The target is a 2-hydroxychromene-2-carboxylate isomerase from Alphaproteobacteria. Its binding site is a mostly helical surface, with some loops, that mixes nonpolar side chains with polar and charged ones.

Target sequence: MTKEVDYYYSHISPWSYLGAERFYKIAAASNAKINFKPVNLGVIFPQSGGLPLGKRAPQRLAYRMVELKRWAAHLGINLNFEPKYFPADDTTANLMAVSAGLNGYDVGPLSLVIMQKCWVEEKDVSEEAVLVEAANQCGFDGFALLEAARDDNANAGFKANTEEASKNGVFGAPTYIYKDEVFWGQDRLDFLECALDD

The binder is a nanobody that starts as: EVQLVESGGGLVQTGDSLRLSCAASGSISPVATMAWFRQAPGKQRELVARVIGLSFTQYADFAKVRFTISRDTAKQTVYLQMSSLRPEDTAVYYCAVLDGDDEYWGQGTQVTVSS

A model of the two together, with the target as the first chain:
Amino acid sequence: MTKEVDYYYSHISPWSYLGAERFYKIAAASNAKINFKPVNLGVIFPQSGGLPLGKRAPQRLAYRMVELKRWAAHLGINLNFEPKYFPADDTTANLMAVSAGLNGYDVGPLSLVIMQKCWVEEKDVSEEAVLVEAANQCGFDGFALLEAARDDNANAGFKANTEEASKNGVFGAPTYIYKDEVFWGQDRLDFLECALDD
Amino acid sequence: EVQLVESGGGLVQTGDSLRLSCAASGSISPVATMAWFRQAPGKQRELVARVIGLSFTQYADFAKVRFTISRDTAKQTVYLQMSSLRPEDTAVYYCAVLDGDDEYWGQGTQVTVSS
């Protein structure tokens, strides 16, 4: 049977970005299929008592920055900790990724490059031109993917991902689910890898 | 101005290995896509392998067992390790960099695999 991991994430989550390449490598090494499921964190956070970034306690904001710097250094990733266009409306990016999956495209590189536009290139991922550029960089037809993102099936899929995440106890991004076991955060990828090796 | 310089090509025997390298002069994004393409006589240019981001790799079907792509971000260099070479691998191998909407190509390096 093919191993499958449900991947609930956001294109502007720095933790989704920091974990993306390692997660793809872990999944490939285990011959696991990744089910890419972008979610609306604006819906997910309030359901579990989560606070938007601007309303969190100063101690938690300070520790988030410590952890971002720690993980970026550990992974050798040149991440900008205060990117110019963050937070950004990632709705179209999420729809584009859903649509890509529905149309048989490899979503992994698309989502990776979109997150790099935000966290490395300091570009505004709410802008359609930036999203077209990201898709073209993956060797896709960026205009065609952008047009497909406007289809009703992309909207339905994005809504379904968010509803499924709520029902499955997802409360943040990234969340990986394998055989009903929840792994929240890129810092849990070692445990996911162990589970996939069983 | 970004310029790509390939090296490592040459004439080898069937079964041999070669390592191609391509260095970019000028500044490119550390997450620019770096790729190898090839063009055999009388054929269309085709993708061999590419690196997206730091280490995410994609391979053409003919390459995924015998070839390995890697990059050194600090040196702005991409490598193609080719093993178990066959006469069918004879081609000019081109380095490419896609940095946003900017597309750069090298001059190519000849690989010839004799029977």

All structures and binding outcomes here are computational estimates, and none has been measured. Numbering runs sequentially along each chain and follows no antibody scheme. Each step mutates the parent sequence, meaning the best design so far.

Step 1. Binder Val31, in CDR1, rests against target Gln116 and Val120 and has a backbone hydrogen bond to Gln137. Binder Gly53, in CDR2, grazes target Glu21, Leu112 and Gln116. What does V31M/G53V do?

Result: The variant is predicted to bind far worse and is dropped. The model cannot place it reliably on the target. Both residues grow, so crowding is plausible, but their effects cannot be separated.

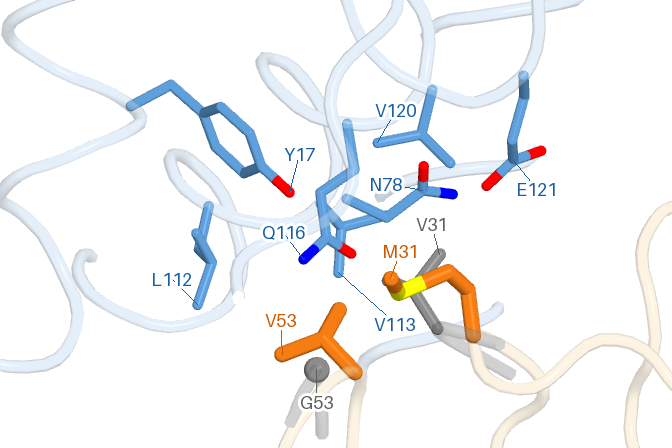
V31M/G53V near target Leu112, Gln116 and Val120, with old side chains gray, new ones orange and target residues blue. The close-ups each come from a single predicted structure, whose polar contacts are dashed; the text counts only contacts that most of the models share.

Step 2. Binder Arg50 lightly touches target Cys138 and Gly139, while binder Gly53 lies by target Glu21, Leu112 and Gln116. How does R50M/G53Y fare?

Result: It is far less likely to bind, by the model, and the parent sequence stays. No dependable complex emerges to show whether the lost charge or the added ring matters more.

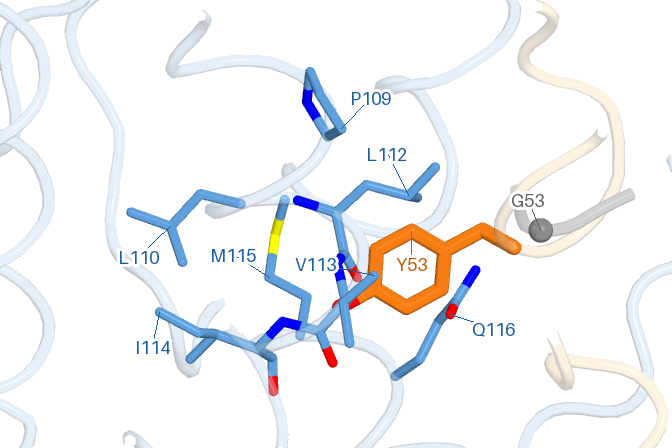
G53Y laid onto the earlier design's pose, with target Pro109, Leu112, Val113 and Gln116.

Step 3. What happens with G53W alone, which replaces the glycine that skims target Glu21, Leu112 and Gln116?

Result: The mutation is computed to be highly unfavorable and is discarded. Again the binder finds no reliable placement. Together with the valine and tyrosine variants, this suggests that position 53 lacks room for a bulky side chain or needs glycine's backbone freedom.

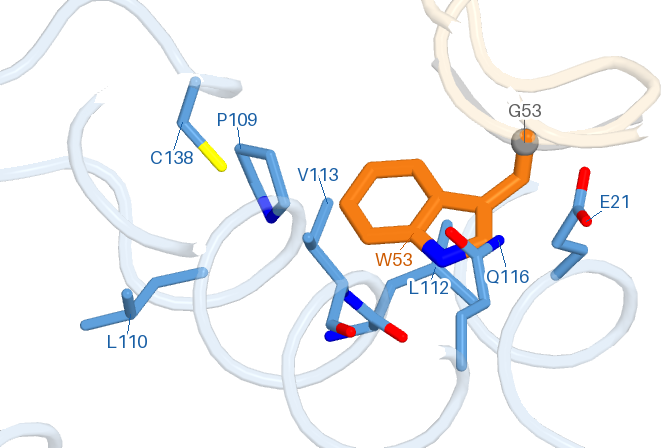
G53W laid onto the earlier design's pose, with target Glu21, Pro109, Leu112 and Gln116.

Step 4. Binder Ser29, in CDR1, makes only faint contact with target Glu121. What follows from S29R?

Result: Predicted binding is much worse, so serine stays. Arginine could in principle pair with glutamate, but there is no trustworthy pose to examine. Its bulk, or the nearby target Lys117 and Lys123, may work against it.

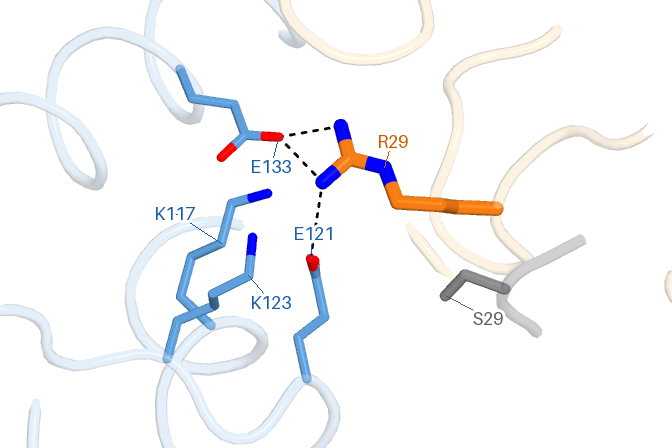
S29R with target Lys117, Glu121, Lys123 and Glu133.

Step 5. Binder Phe56 lies against target Tyr24 and Pro109, with a backbone hydrogen bond to Glu21. Binder Asp101, in CDR3, touches target Glu133 and has a backbone hydrogen bond to it, bringing like charges close. What is the effect of F56Y/D101N?

Result: This design is predicted to bind better and becomes the parent sequence. Both residues keep their packing and backbone bonds. Tyr56 adds a hydrogen bond to target Asp106, Asn101 removes the charge conflict, and binder Ile52 settles against target Pro109. Either the new hydroxyl or the relieved repulsion could account for the gain.

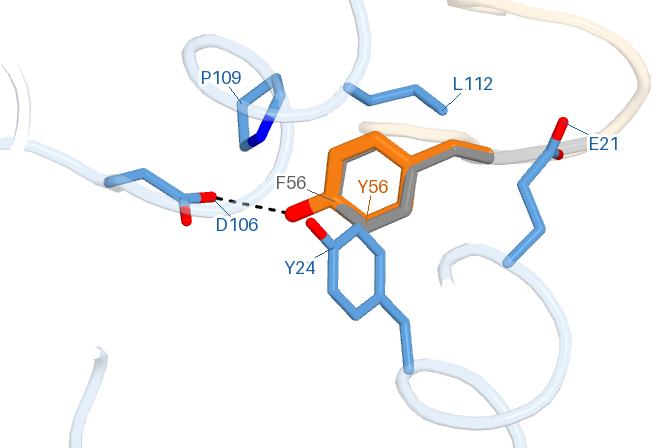
F56Y with target Glu21, Tyr24, Asp106 and Pro109.

Step 6. Binder Ser29 still just brushes target Glu121. How does S29D compare?

Result: It is inferior by the score and is not kept. Asp29 grazes target Asn78 and Val120 instead. Binder Leu54 leaves target Ile77, and binder Asn101 loses its backbone bond to target Glu133. Binder Asp99 is no longer near the like charge of target Glu121, but that relief apparently does not offset the lost contacts.

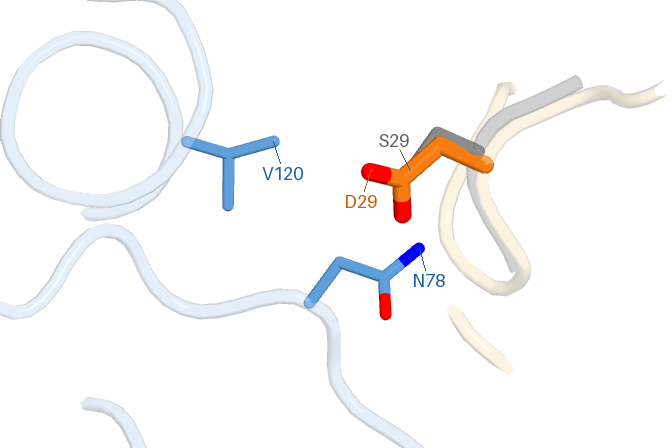
S29D with target Asn78 and Val120, the old binder laid onto the new pose.

Step 7. Binder Tyr56 contacts target Tyr24 and Pro109 and hydrogen-bonds to Glu21 and Asp106. What does Y56H change?

Result: The model makes this variant less likely to bind, and tyrosine is retained. His56 keeps the packing and the backbone bond to target Glu21 but lacks the bond to Asp106. Binder Asn101 also loses its backbone bond to target Glu133. A smaller, more polar ring probably suits this partly nonpolar patch less well.

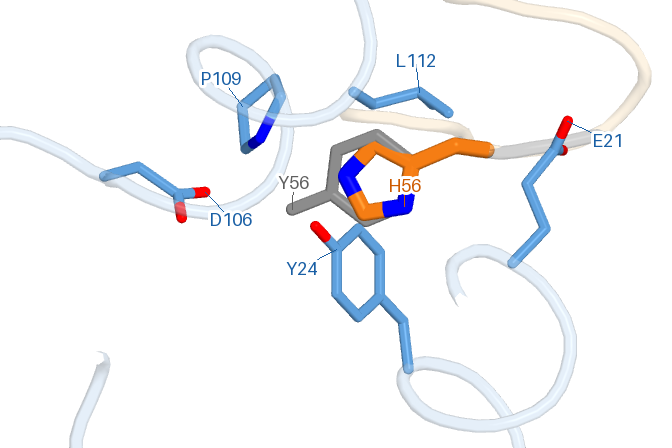
Y56H with target Glu21, Tyr24, Asp106 and Pro109.

Step 8. Binder Glu103, in CDR3, has no consistent contact with the target. What comes of E103T?

Result: The mutation is computed to be favorable and joins F56Y/D101N in the parent sequence. Thr103 makes no lasting contact either, but the interface shifts. Binder Tyr56 now meets target Leu112, binder Gly100 gains a backbone hydrogen bond to target Gln137, and binder Asn101 bonds to target Asn136. The bonds from Tyr56 to target Asp106 and from Asn101 to target Glu133 disappear. Any benefit seems indirect, perhaps through a change in loop shape or charge.

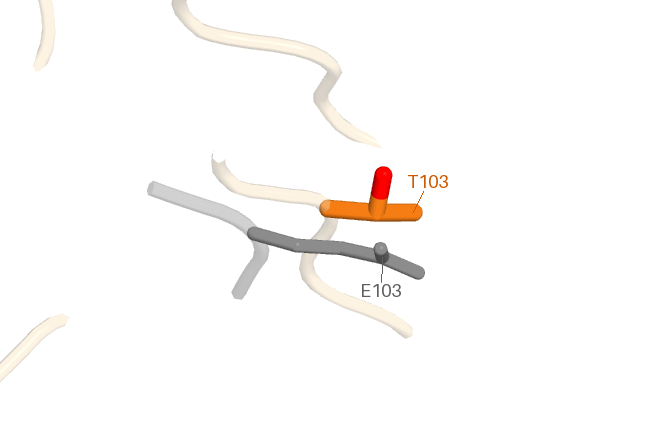
E103T, with no target residue close enough to be drawn.

Step 9. Binder Thr33 hydrogen-bonds to the backbone of target Gln137, and binder Gln58 bonds to target Asp106. How does T33L/Q58W perform?

Result: The variant is predicted to bind worse and is set aside. Both bonds vanish: Leu33 leans on target Cys138, and Trp58 finds no regular partner. Binder Arg50 loses its bond to target Cys138, and binder Leu54 leaves target Ile77. These losses seem to outweigh new packing of binder Ile52 on target Leu112 and a bond between the backbones of binder Gly100 and target Gln137. Neither mutation can be singled out.

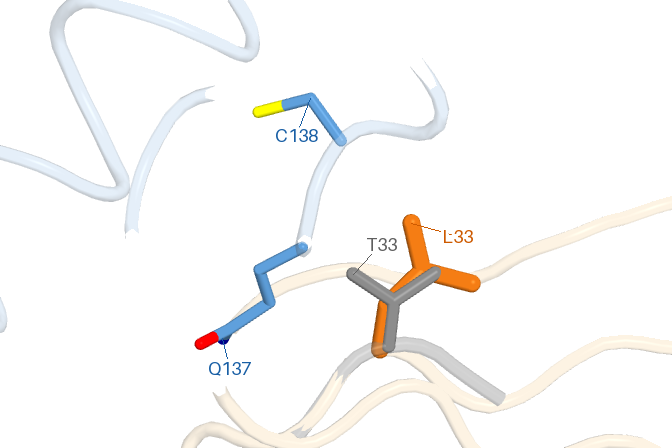
T33L with target Gln137 and Cys138.

Step 10. In the parent sequence, binder Arg50 donates a hydrogen bond to the backbone of target Cys138. What does R50F do?

Result: By the score it is inferior, so arginine remains. Phe50 hardly reaches target Cys138, and its ring cannot supply that bond, which is the likely cost. New bonds from binder Ser29 to target Glu121 and from binder Tyr56 to target Asp106 do not appear to compensate.

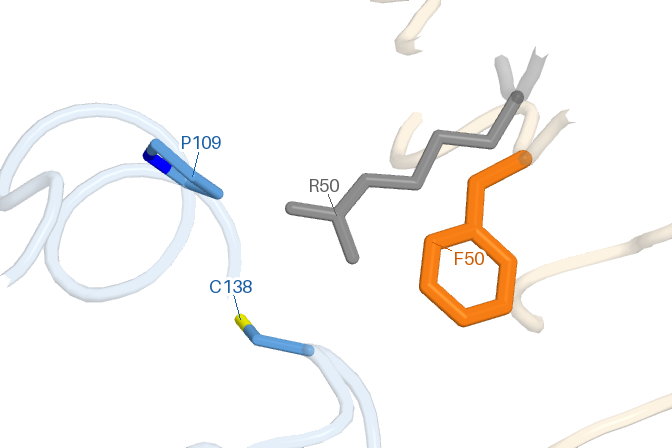
R50F with target Pro109 and Cys138.

Step 11. S29Q puts a longer, neutral side chain where binder Ser29 skims target Glu121. What is the outcome?

Result: It is computed to be unfavorable, and the parent sequence stands. Gln29 makes fuller contact with target Glu121, so the contacts do not explain the decline. Since positive, negative and neutral replacements all fall short, serine's small size may be what matters.

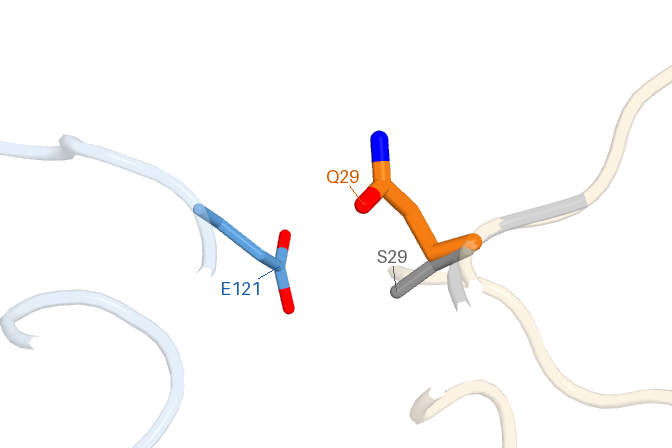
S29Q with target Glu121.

Step 12. Binder Tyr56 now nestles among target Glu21, Tyr24, Pro109 and Leu112, with a backbone hydrogen bond to Glu21. How does Y56I fare?

Result: The variant is less likely to bind, by the model, and is dropped. Ile56 keeps the nonpolar contacts but loses both packing and bonding with target Glu21. Bonds from binder Gln58 to target Asp106 and binder Gly100 to target Gln137 also go, though binder Ser29 bonds to target Glu121 and binder Pro30 meets target Asn78. A short, branched side chain probably cannot span this patch as tyrosine does.

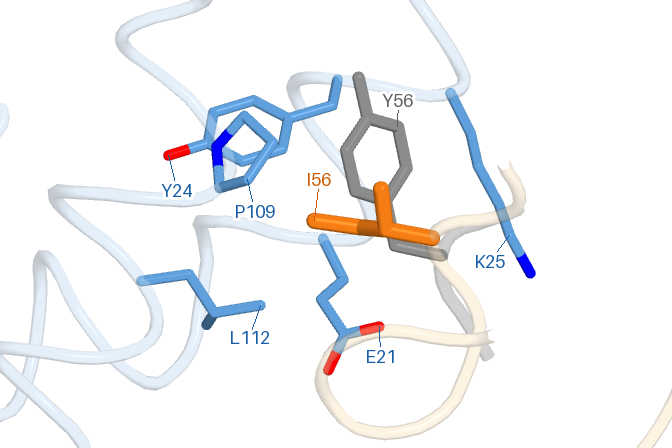
Y56I with target Glu21, Tyr24, Pro109 and Leu112.

Step 13. Binder Leu98, in CDR3, sits against target Gln137. What follows from L98A?

Result: The design is predicted to bind far worse, so leucine is kept. Ala98 scarcely reaches target Gln137, and no other contact changes. Leucine probably matters because it covers this glutamine, around which several binder hydrogen bonds gather.

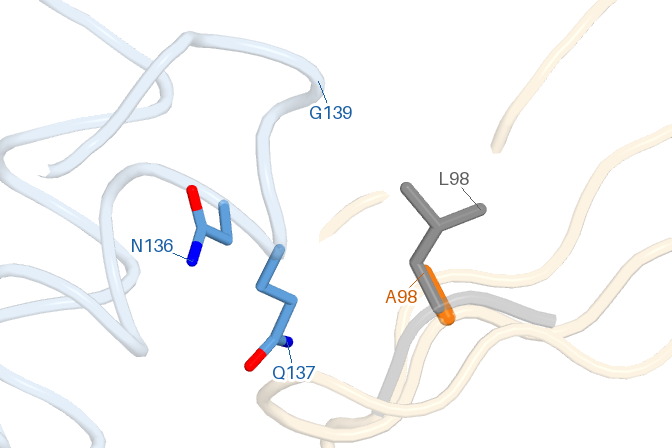
L98A with target Asn136, Gln137 and Gly139.

Step 14. Binder Thr33 bonds to the backbone of target Gln137. Binder Ser55 hydrogen-bonds to target Glu21 and Lys25, and also has a backbone bond to Glu21. What is the effect of T33S/S55G?

Result: The pair is far inferior by the score and is discarded. Ser33 keeps its bond, whereas Gly55 only grazes target Glu21. Binder Arg50 and Tyr56 lose their bonds to target Cys138 and Glu21, respectively, and binder Leu54 leaves target Ile77, while binder Ser29, Pro30 and Ile52 gain contacts. A loosened CDR2 network is a plausible cause, although S55G is not tested alone.

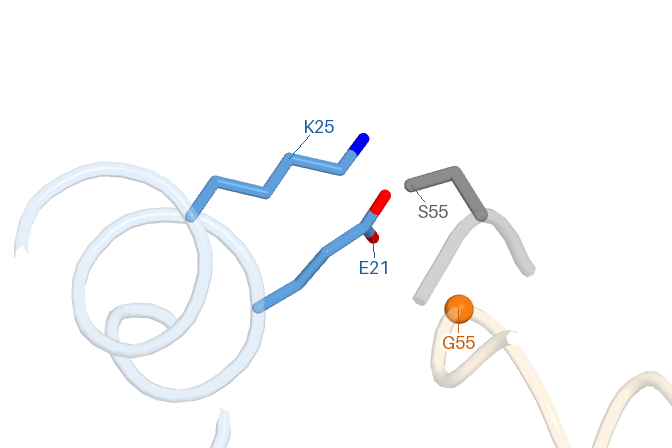
S55G with target Glu21 and Lys25.

Step 15. Binder Leu54 touches target Ile77 and has a backbone hydrogen bond to target Glu21. What does L54W do?

Result: Predicted binding is about the same, and the parent sequence keeps leucine. Trp54 preserves those contacts, hydrogen-bonds to target Tyr17 and spreads over target Glu21, Asn78 and Val120. However, binder Tyr56 comes off target Pro109, so gains and losses may cancel.

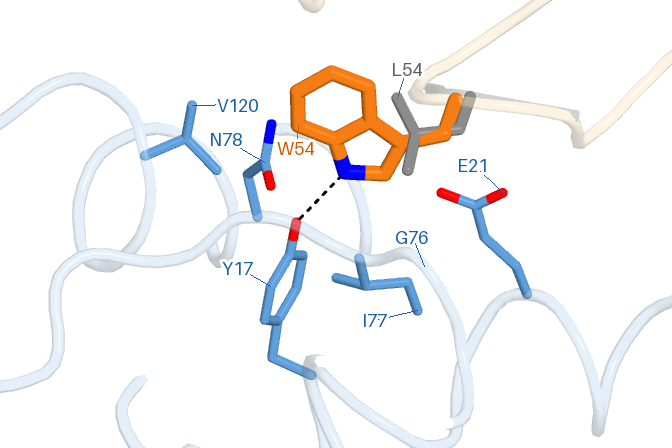
L54W with target Tyr17, Glu21, Ile77, Asn78 and Val120.

Step 16. Binder Val31 fits against target Gln116, Val120 and Glu121, with a backbone bond to Gln137. Binder Asp99 lies near the like charge of target Glu121. How does V31Q/D99S compare?

Result: The combination is computed to be strongly unfavorable and is not carried forward. No convincing bound arrangement appears. A longer, polar residue at position 31 may disturb the fit, but a role for D99S cannot be excluded.

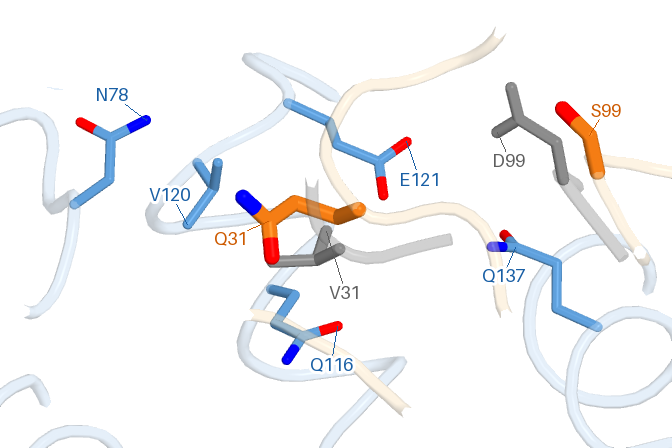
V31Q/D99S with target Gln116, Val120, Glu121 and Gln137.

Step 17. V31A shortens the binder side chain that meets target Gln116, Val120 and Glu121. What happens?

Result: By the model, the variant is much less likely to bind, and valine stays. Ala31 keeps its other contacts but no longer reaches target Val120, and binder Gly100 loses its backbone bond to target Gln137. Read alongside the methionine and glutamine variants, this suggests that valine's size closely matches the space.

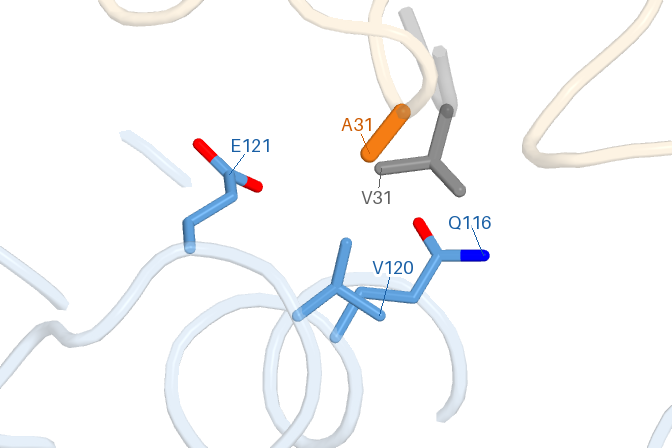
V31A with target Gln116, Val120 and Glu121.

The best design overall carries F56Y/D101N/E103T and is predicted to bind far better than the start, with a confidently modelled interface.

Final sequence: EVQLVESGGGLVQTGDSLRLSCAASGSISPVATMAWFRQAPGKQRELVARVIGLSYTQYADFAKVRFTISRDTAKQTVYLQMSSLRPEDTAVYYCAVLDGNDTYWGQGTQVTVSS

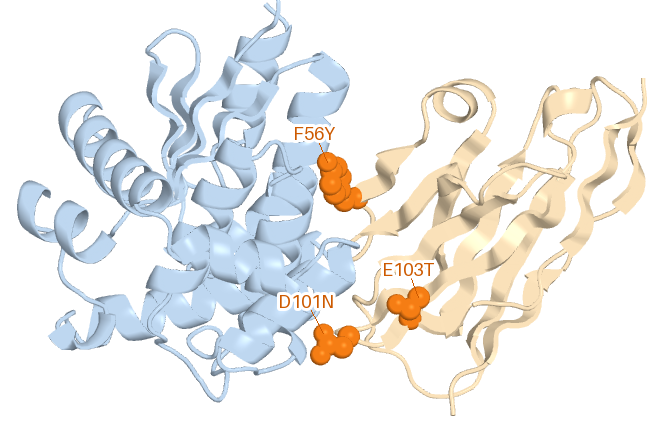
The final complex, with the target pale blue, the binder pale orange and the F56Y/D101N/E103T side chains as orange spheres.

The predictions favor a binder that grips the target around Glu21 and Gln137. In CDR2, Leu54, Ser55 and Tyr56 all hydrogen-bond to target Glu21. Position 54 accepts leucine or tryptophan, Ser55 offers a hydroxyl that also reaches target Lys25, and position 56 prefers tyrosine to histidine or isoleucine against target Tyr24, Pro109 and Leu112. Around target Gln137, the favored binder has a substantial nonpolar side chain at Leu98, with hydrogen-bond donors at Thr33 and Arg50 for the target backbone. Compact, nonpolar Val31 covers target Val120, and polar Gln58 reaches target Asp106. Less negative charge in CDR3 also appears favorable, as with Asn101 and Thr103, though only E103T is tested alone.

The predictions argue against bulk at binder Gly53, larger residues at Ser29, trimming Val31 or Leu98 to alanine, and giving up hydrogen-bonding side chains for nonpolar ones. In these models, added contacts bring little when they displace those already holding the loops in place.